Client: The target is NrdH-redoxin from Verrucomicrobiota: MYQPEKVKLYVKPVCGWCRQAEHWLKSQGIEFETVDVMENPEAFEEMERISGQTLAPVIEVDGQVLADFGARELVVFWEGLGRGK

The starting antibody Fv, numbered sequentially along each chain, is: VH: EVQLVQSGAEVKKPGASVKVSCKASGYNFLGYYIHWVRQAPGQGLEWIGGIFPISGKKKYRQKFQGRVTMTADTSTSTVYMELSSLRSEDTAVYYCARREVRRLGDGGFETEEVWGQGTLVTVSS VL: DVQVTQSPSSLSASVGDRVTITCRSSQSASGYYTISRLSWYLHKPGKAPQLLIYEASNRASGVPDRFSGSGSGTDFTLTISSLQPEDFATYYCMQYSDNIWTFGQGTKVEIK

Predicted structure:
């Protein structure tokens, strides 16, 4: 399983997929930073810039970005990071 | 390095379908939209749609809704664009493209795009 | 539906001329805070489009400083300060939102 150096998760307060992402990351023992984009306009803009969208969640893992995802997509994405290295 | 390599030129008759491939390498294929853009002779660039390979989510320009199908094959890191019920005005060069926004060491951001080499599709009787 | 219109549709110019192309969108290209969701491209026959400007005013890597972009909201401008022989091409603006791309109709720049 890919072991990241830096993980940043962009979330909104009312966001089921965000909670799923947080749960999965915790279940895997992955350290991550969470930022609430509704409380931080610069973070919202950052999320929009890196993902091309205004929808949460967005995750950045060692510079690789996944947007528009639920738990299933996150697992597949993580598997892909290991093969890309 | 990131590369998008497309399938070769096609000649089709009106009413047929064409399926163009775009093979990705050098990045995590699943985590980025692949967009399709075409240019007919004497015309401007026209966005057809895009696909997000990890989920299979697709977005199509309304004009192409019902005639275009985009798919992804994760085992070969390849996206396909299929256009059906071809007409002479579908003669064009078709491009796939990927946009990435990357963090810089100084906290800034840089946008990069990679485009395929283009695929000429000719529709003639 | 977003509509993007460029002006002029074509122009003729000489090497060394200052060239200005405008782009107007039916919907604001403003992002959530300070960015504009607007790019400019150069396209030559037989080649893939080349990104010139992103976020309205930032030059892409390797793009000469004679290219500059400005504007906000619905109105944007690409300027070539001193036209070079390699700049004969068609130029496009493109507005994007939620991974949907909308191109302007293009501006063909021809040498006199």
């Amino acid at each position: 399983m890919y072991q990241p150096e830096k993980v940043k998760l962009y979330v909104k307060p009312v966001c089921g997929w965000c909670r799923q992402a947080e749960h999965w990351l915790k279940s895997q023992g992955i350290e991550f930073e969470t930022v609430d984009v509704m409380e931080n306009p610069e973070a919202f803009e950052e999320m929009e810039r890196i993902s091309g969208q205004t929808l949460a969640p967005v995750i950045e893992v060692d510079g690789q970005v996944l947007a528009d995802f639920g738990a299933r997509e996150l697992v597949v994405f993580w598997e892909g990071l290991g093969r890309g290295k | 390095e990131v590369q998008l390599v497309q399938s070769g030129a096609e000649v089709k008759k009106p009413g047929a379908s064409v399926k163009v491939s775009c093979k990705a390498s050098g990045y995590n294929f699943l985590g980025y939209y692949i967009h399709w853009v075409r240019q007919a002779p004497g015309q401007g660039l026209e966005w057809i749609g895009g696909i997000f390979p990890i989920s299979g989510k697709k977005k199509y320009r309304q004009k192409f809704q019902g005639r275009v199908t985009m798919t992804a094959d994760t085992s070969t890191s390849t996206v396909y664009m299929e256009l059906s019920s071809l007409r002479s005005e579908d003669t064009a060069v078709y491009y796939c493209a990927r946009r990435e926004v990357r963090r810089l060491g100084d906290g800034g951001f840089e946008t990069e795009e990679v485009w395929g080499q283009g695929t000429l599709v000719t529709v003639s009787s | 539906d977003v509509q993007v219109t460029q002006s002029p549709s074509s122009l003729s110019a000489s090497v060394g001329d200052r060239v200005t192309i405008t782009c107007r969108s039916s919907q604001s290209a403003s992002g959530y805070y300070t960015i504009s969701r607007l790019s400019w491209y150069l396209h030559k026959p037989g080649k893939a489009p080349q990104l010139l400007i992103y976020e309205a005013s930032n030059r892409a890597s390797g793009v000469p400083d004679r290219f500059s972009g400005s504007g906000s909201g619905t109105d944007f401008t690409l300027t070539i300060s001193s036209l070079q022989p390699e700049d004969f091409a068609t130029y496009y603006c493109m507005q994007y939102s939620d991974n949907i791309w909308t191109f302007g109709q293009g501006t063909k720049v021809e040498i006199k």

Consultant: Every structure here, and every verdict on whether a change strengthens, weakens or maintains binding, is computed rather than measured.

Client: The first trial is Y to D at position 32 of VL. The tyrosine rests on target P41 and F44, and its backbone hydrogen-bonds to E48.

Consultant: Predicted binding is about the same, so the start remains the running best. Aspartate only grazes target E45, and VL T34 loses a hydrogen bond to that residue. The ring appears dispensable.

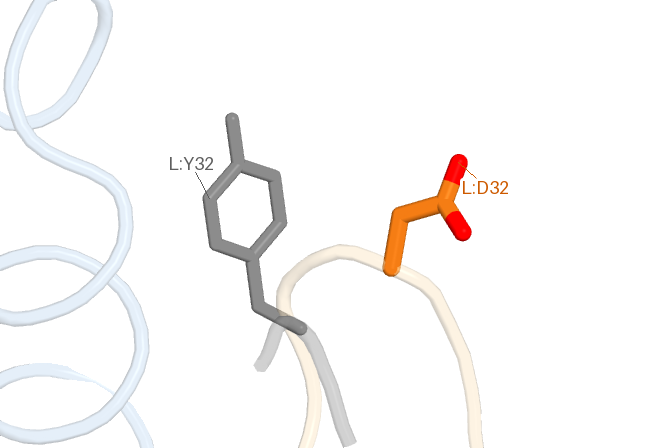
VL Y to D at position 32, old side chain gray and overlaid on the new pose, new one orange; target residues, otherwise blue, are too distant to draw. Only one of the repeated predictions is pictured each time, with dashes for its possible hydrogen bonds; the text follows the consensus of the predictions, so the two can differ.

Client: What about F to Y at position 109 of VH, with E to D at position 55 of VL? The phenylalanine lies against target E46, R49 and I50; the glutamate forms a salt bridge with R49.

Consultant: This is expected to be a far weaker binder. No reliable pose emerges, so contacts cannot show whether the added hydroxyl or the shorter acid is responsible.

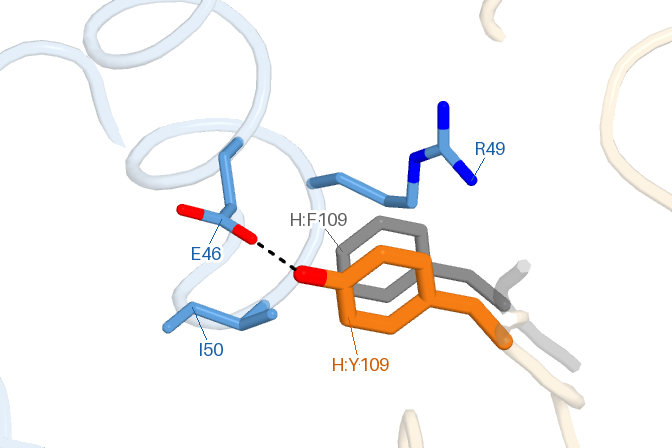
VH F to Y at position 109, with target E46, R49 and I50.

Client: And F to L at position 52 with F to I at position 109, both in VH? F52 touches target L66, A67 and D68.

Consultant: The pair is expected to hurt. Its placement is uncertain, though losing two flat rings may cost packing.

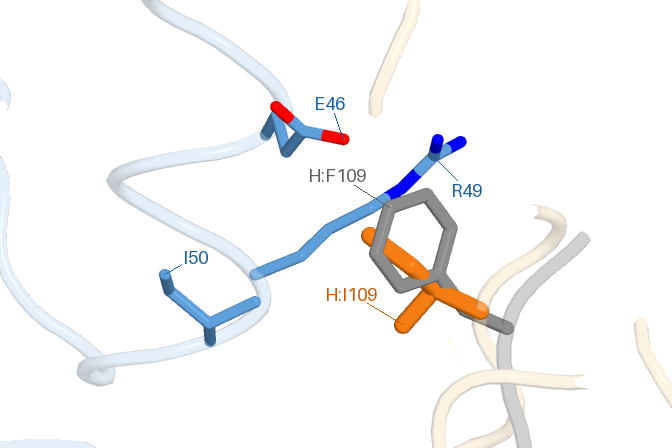
VH F to I at position 109, with target E46, R49 and I50.

Client: Take F to M at position 109 of VH and Y to F at position 32 of VL, whose current rings meet target I50 and F44 respectively.

Consultant: A weaker binder is expected. Again there is no dependable pose to explain why.

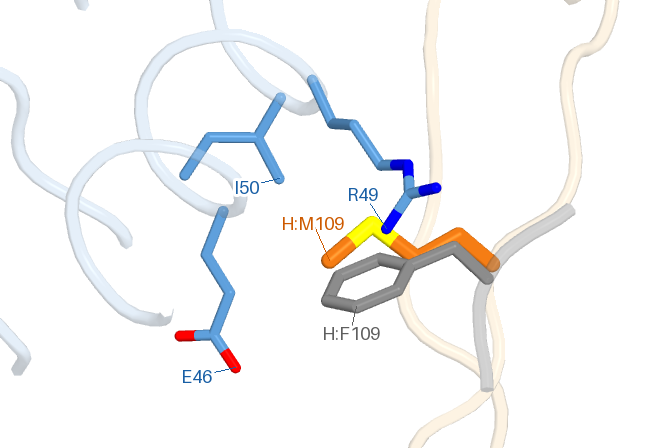
VH F to M at position 109, with target E46, R49 and I50.

Client: How does F to Y at position 52 of VH fare, against target L66, A67 and D68?

Consultant: It is expected to be a far stronger binder and becomes the running best. The ring keeps those contacts and adds a hydrogen bond to the backbone of target A67. The hydroxyl probably anchors it to that strand without sacrificing packing.

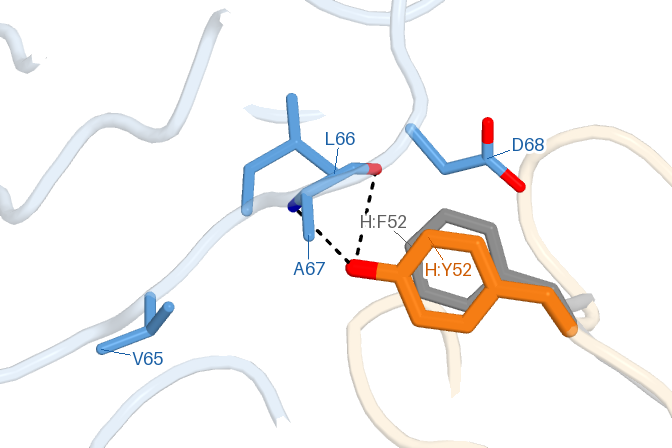
VH F to Y at position 52, with target V65 through D68.

Client: Next is F to W at position 109 of VH, against target E46, R49 and I50, with G to A at position 31 of VL, which brushes target E48.

Consultant: Little difference is expected, and neither is kept. Both retain their contacts, though VH K57 loses packing on target D68 and VL Y32 its backbone bond to target E48. The helix seems to accommodate a larger ring.

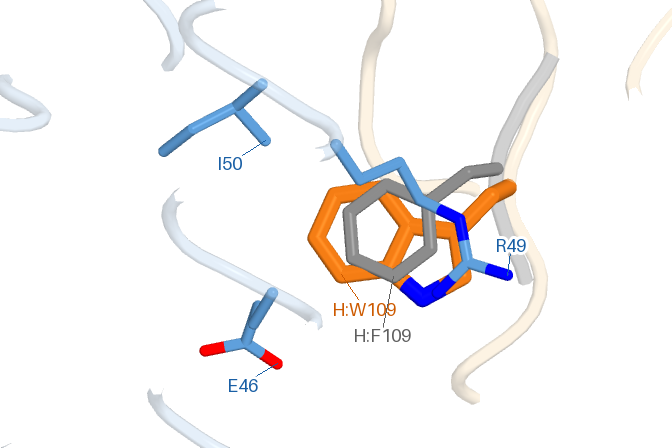
VH F to W at position 109, with target E46, R49 and I50.

Client: On that same patch, what about F to N at position 109 of VH alone?

Consultant: That is expected to hurt. Asparagine reaches only target R49, suggesting that a small polar group cannot replace the ring's coverage of E46 and I50.

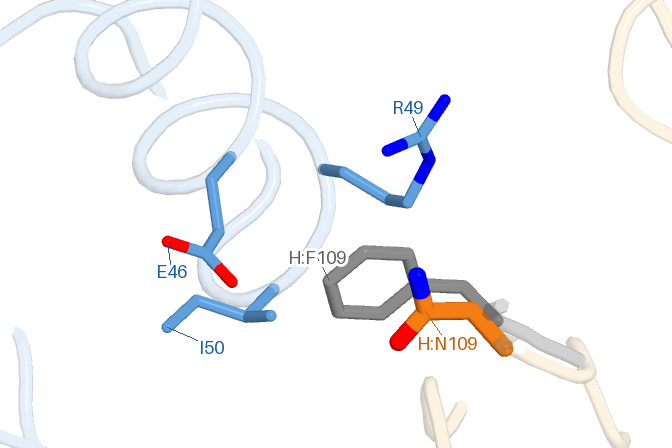
VH F to N at position 109, with target E46, R49 and I50.

Client: And F to V at position 109 of VH, with G to E at position 31 of VL, beside target E48?

Consultant: The expectation is a much weaker binder. Valine holds only target R49, and glutamate finds no lasting partner. VH V101 also leaves target R49, and VH R103 loses its hydrogen bond to target Y10. Reduced packing and repulsion between acids could both contribute.

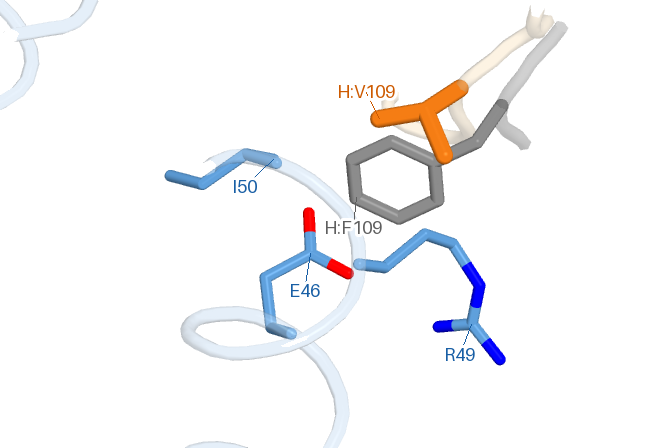
VH F to V at position 109, with target E46, R49 and I50.

Client: What does Y to L at position 32 of VL do? The tyrosine contacts target P41, F44 and E48.

Consultant: It is expected to be neutral and is not kept. Leucine touches only target F44, again implying that the tyrosine contributes little.

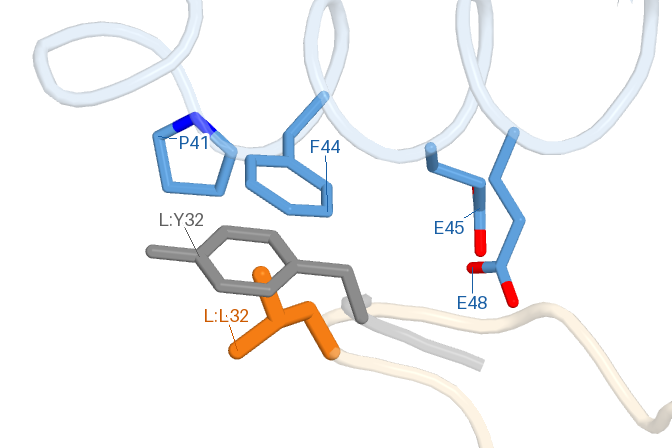
VL Y to L at position 32, with target P41, F44, E45 and E48.

Client: In VH, consider N to Q at position 28 with F to W at position 109. The asparagine skims target Q64 and F77; the phenylalanine covers target E46, R49 and I50.

Consultant: Predicted binding holds level, so the running best stands. Tryptophan preserves the packing, while glutamine only brushes target Q64, G80 and L81, probably too lightly to matter.

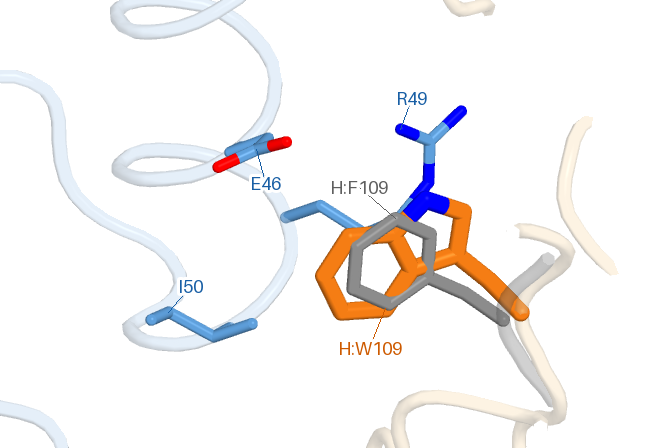
VH F to W at position 109, with target E46, R49 and I50.

Client: And L to V at position 30 of VH, which just reaches target V76?

Consultant: A comparable binder is expected, so leucine stays. Valine settles on target V76 and VH N28 engages target F77 and G80, while VH K57 loses packing on target D68. These shifts may offset each other.

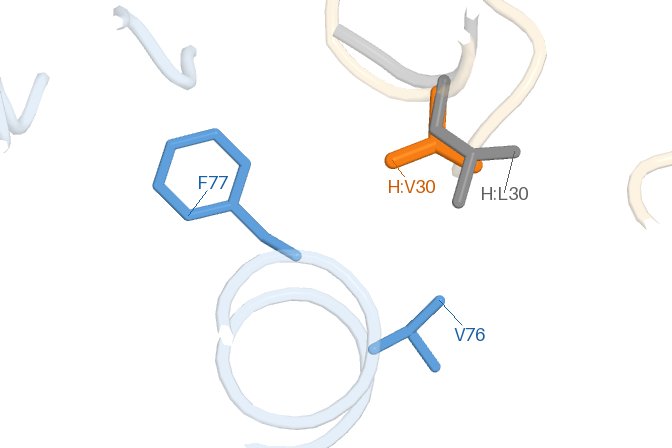
VH L to V at position 30, with target V76 and F77.

Client: How about G to T at position 31 of VH? The glycine grazes target V65.

Consultant: This is expected to help, and it joins VH Y52 in the running best. Threonine rests against target F77, plausibly supplying nonpolar surface that glycine lacks.

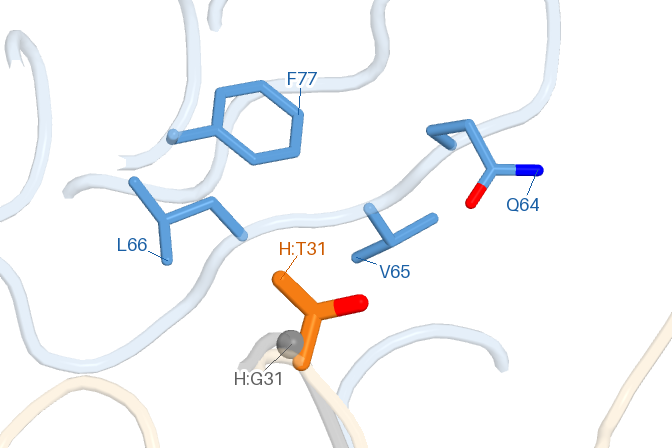
VH G to T at position 31, with target Q64, V65, L66 and F77.

Client: What about F to D at position 109 of VH, where the ring meets target E46, R49 and I50?

Consultant: It is expected to hurt greatly. Aspartate forms a salt bridge with target R49 but gives up E46 and I50. The charge pair apparently cannot repay the lost packing, and target E46 may repel the acid.

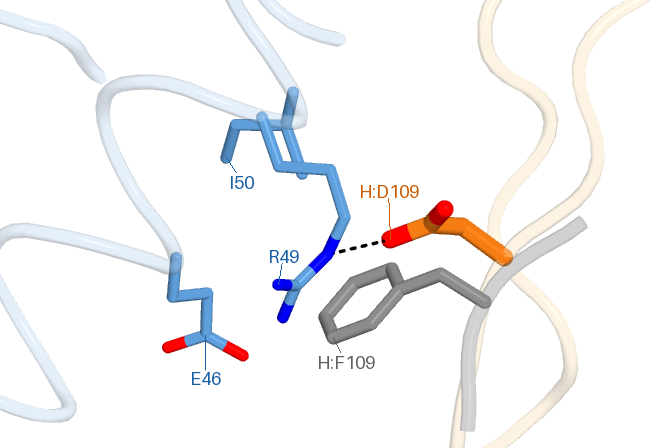
VH F to D at position 109, with target E46, R49 and I50.

Client: In VL, take S to I at position 36 with Y to R at position 96. Neither old residue touches the target consistently.

Consultant: A stronger binder is expected, and both enter the running best. Isoleucine makes no lasting contact, and arginine only skims target G52. However, VL Y33 trades target F44 for E42 and a backbone hydrogen bond to E45, while VL T34 gains a bond to target R49. The benefit may come through loop shape, and neither change can be credited alone.

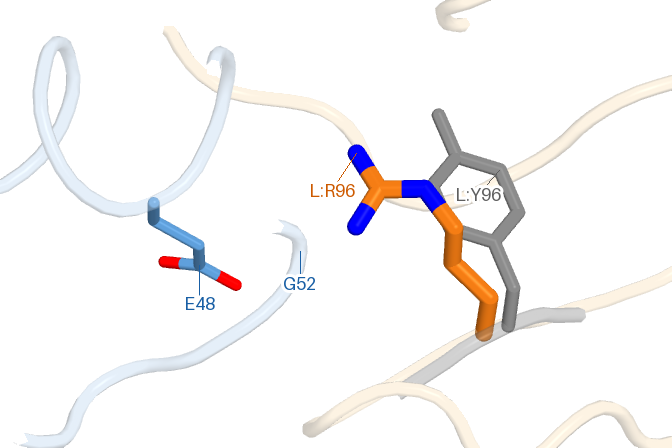
VL Y to R at position 96, with target E48 and G52.

Client: And Y to V at position 52 of VH? The tyrosine lies on target L66 and A67, bonding to the latter's backbone.

Consultant: That is expected to be a much weaker binder. Valine seems too short to reach the strand, and VH I54 loses target E73. New contacts from VH T31 to target V65 and L66 evidently do not compensate.

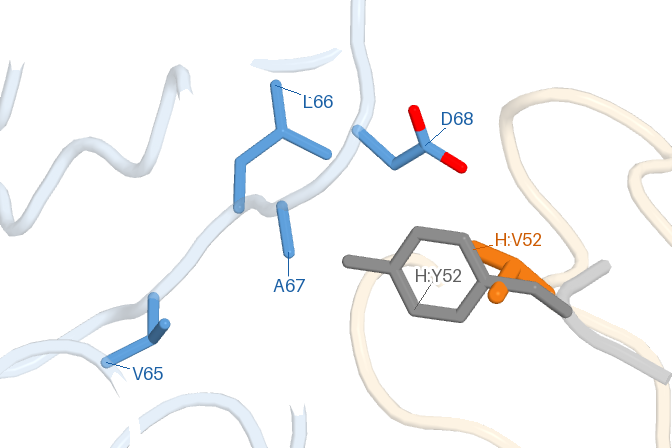
VH Y to V at position 52, with target V65 through D68.

Client: Consider I to V at position 54 with S to H at position 55, both in VH. The isoleucine spans target L66, E73, V76 and F77, its backbone bonding to R72; the serine touches target E73.

Consultant: Together they are expected to hurt badly. Valine retains only target L66 and V76, although histidine bonds to the backbone of target A67 and D68. Lost packing or the bulkier histidine could be responsible.

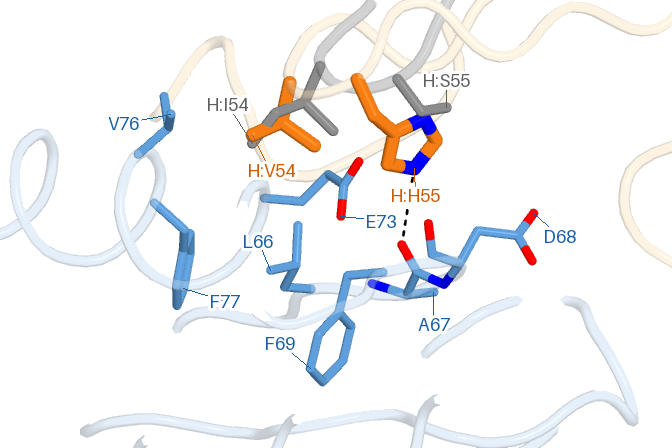
VH I to V at position 54 and S to H at position 55, with target L66 through F69, E73, V76 and F77.

Client: What about I to Q at position 54 of VH, on that same surface, with I to N at position 35 of VL, which lies against target E45, E48 and R49?

Consultant: A far weaker binder is expected. Glutamine bonds to the backbone of target E73 but loses V76 and F77; asparagine swaps packing on target E48 for a hydrogen bond. Polar bonds seem a poor substitute for nonpolar contact here, though the two effects cannot be separated.

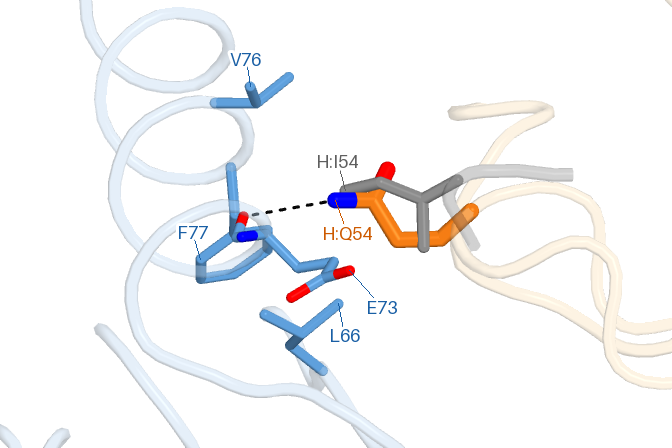
VH I to Q at position 54, with target L66, E73, V76 and F77.

Client: Which design comes out best overall?

Consultant: It carries VH T31 and Y52 with VL I36 and R96. Its interface is confidently modelled, and it is expected to be a far stronger binder than the start: VH: EVQLVQSGAEVKKPGASVKVSCKASGYNFLTYYIHWVRQAPGQGLEWIGGIYPISGKKKYRQKFQGRVTMTADTSTSTVYMELSSLRSEDTAVYYCARREVRRLGDGGFETEEVWGQGTLVTVSS VL: DVQVTQSPSSLSASVGDRVTITCRSSQSASGYYTIIRLSWYLHKPGKAPQLLIYEASNRASGVPDRFSGSGSGTDFTLTISSLQPEDFATYYCMQRSDNIWTFGQGTKVEIK

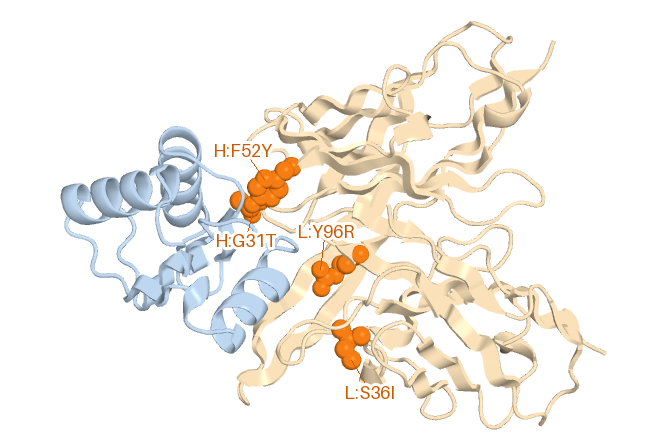
The final complex, target pale blue and binder pale orange, with side chains that differ from the start as orange spheres.

Client: So what does this target want from a binder?

Consultant: In VH, the predictions favor tyrosine at 52 to pack on the target strand and bond to its A67, threonine at 31 against target F77, and phenylalanine or tryptophan at 109 across target E46, R49 and I50. Isoleucine at VH 54 also looks preferable, though only paired changes support that.

In VL, they favor I36 and R96 together, while position 32 is tolerant. The best model also retains hydrogen bonds from VL 32 through 35 to target E45, and salt bridges from VH K57 and R103 and VL R37 and E55.

They disfavor small side chains at VH 52 and 109, and trading broad packing for an isolated hydrogen bond or salt bridge. Even tyrosine at VH 109 warrants caution, since its one pairing is expected to hurt greatly.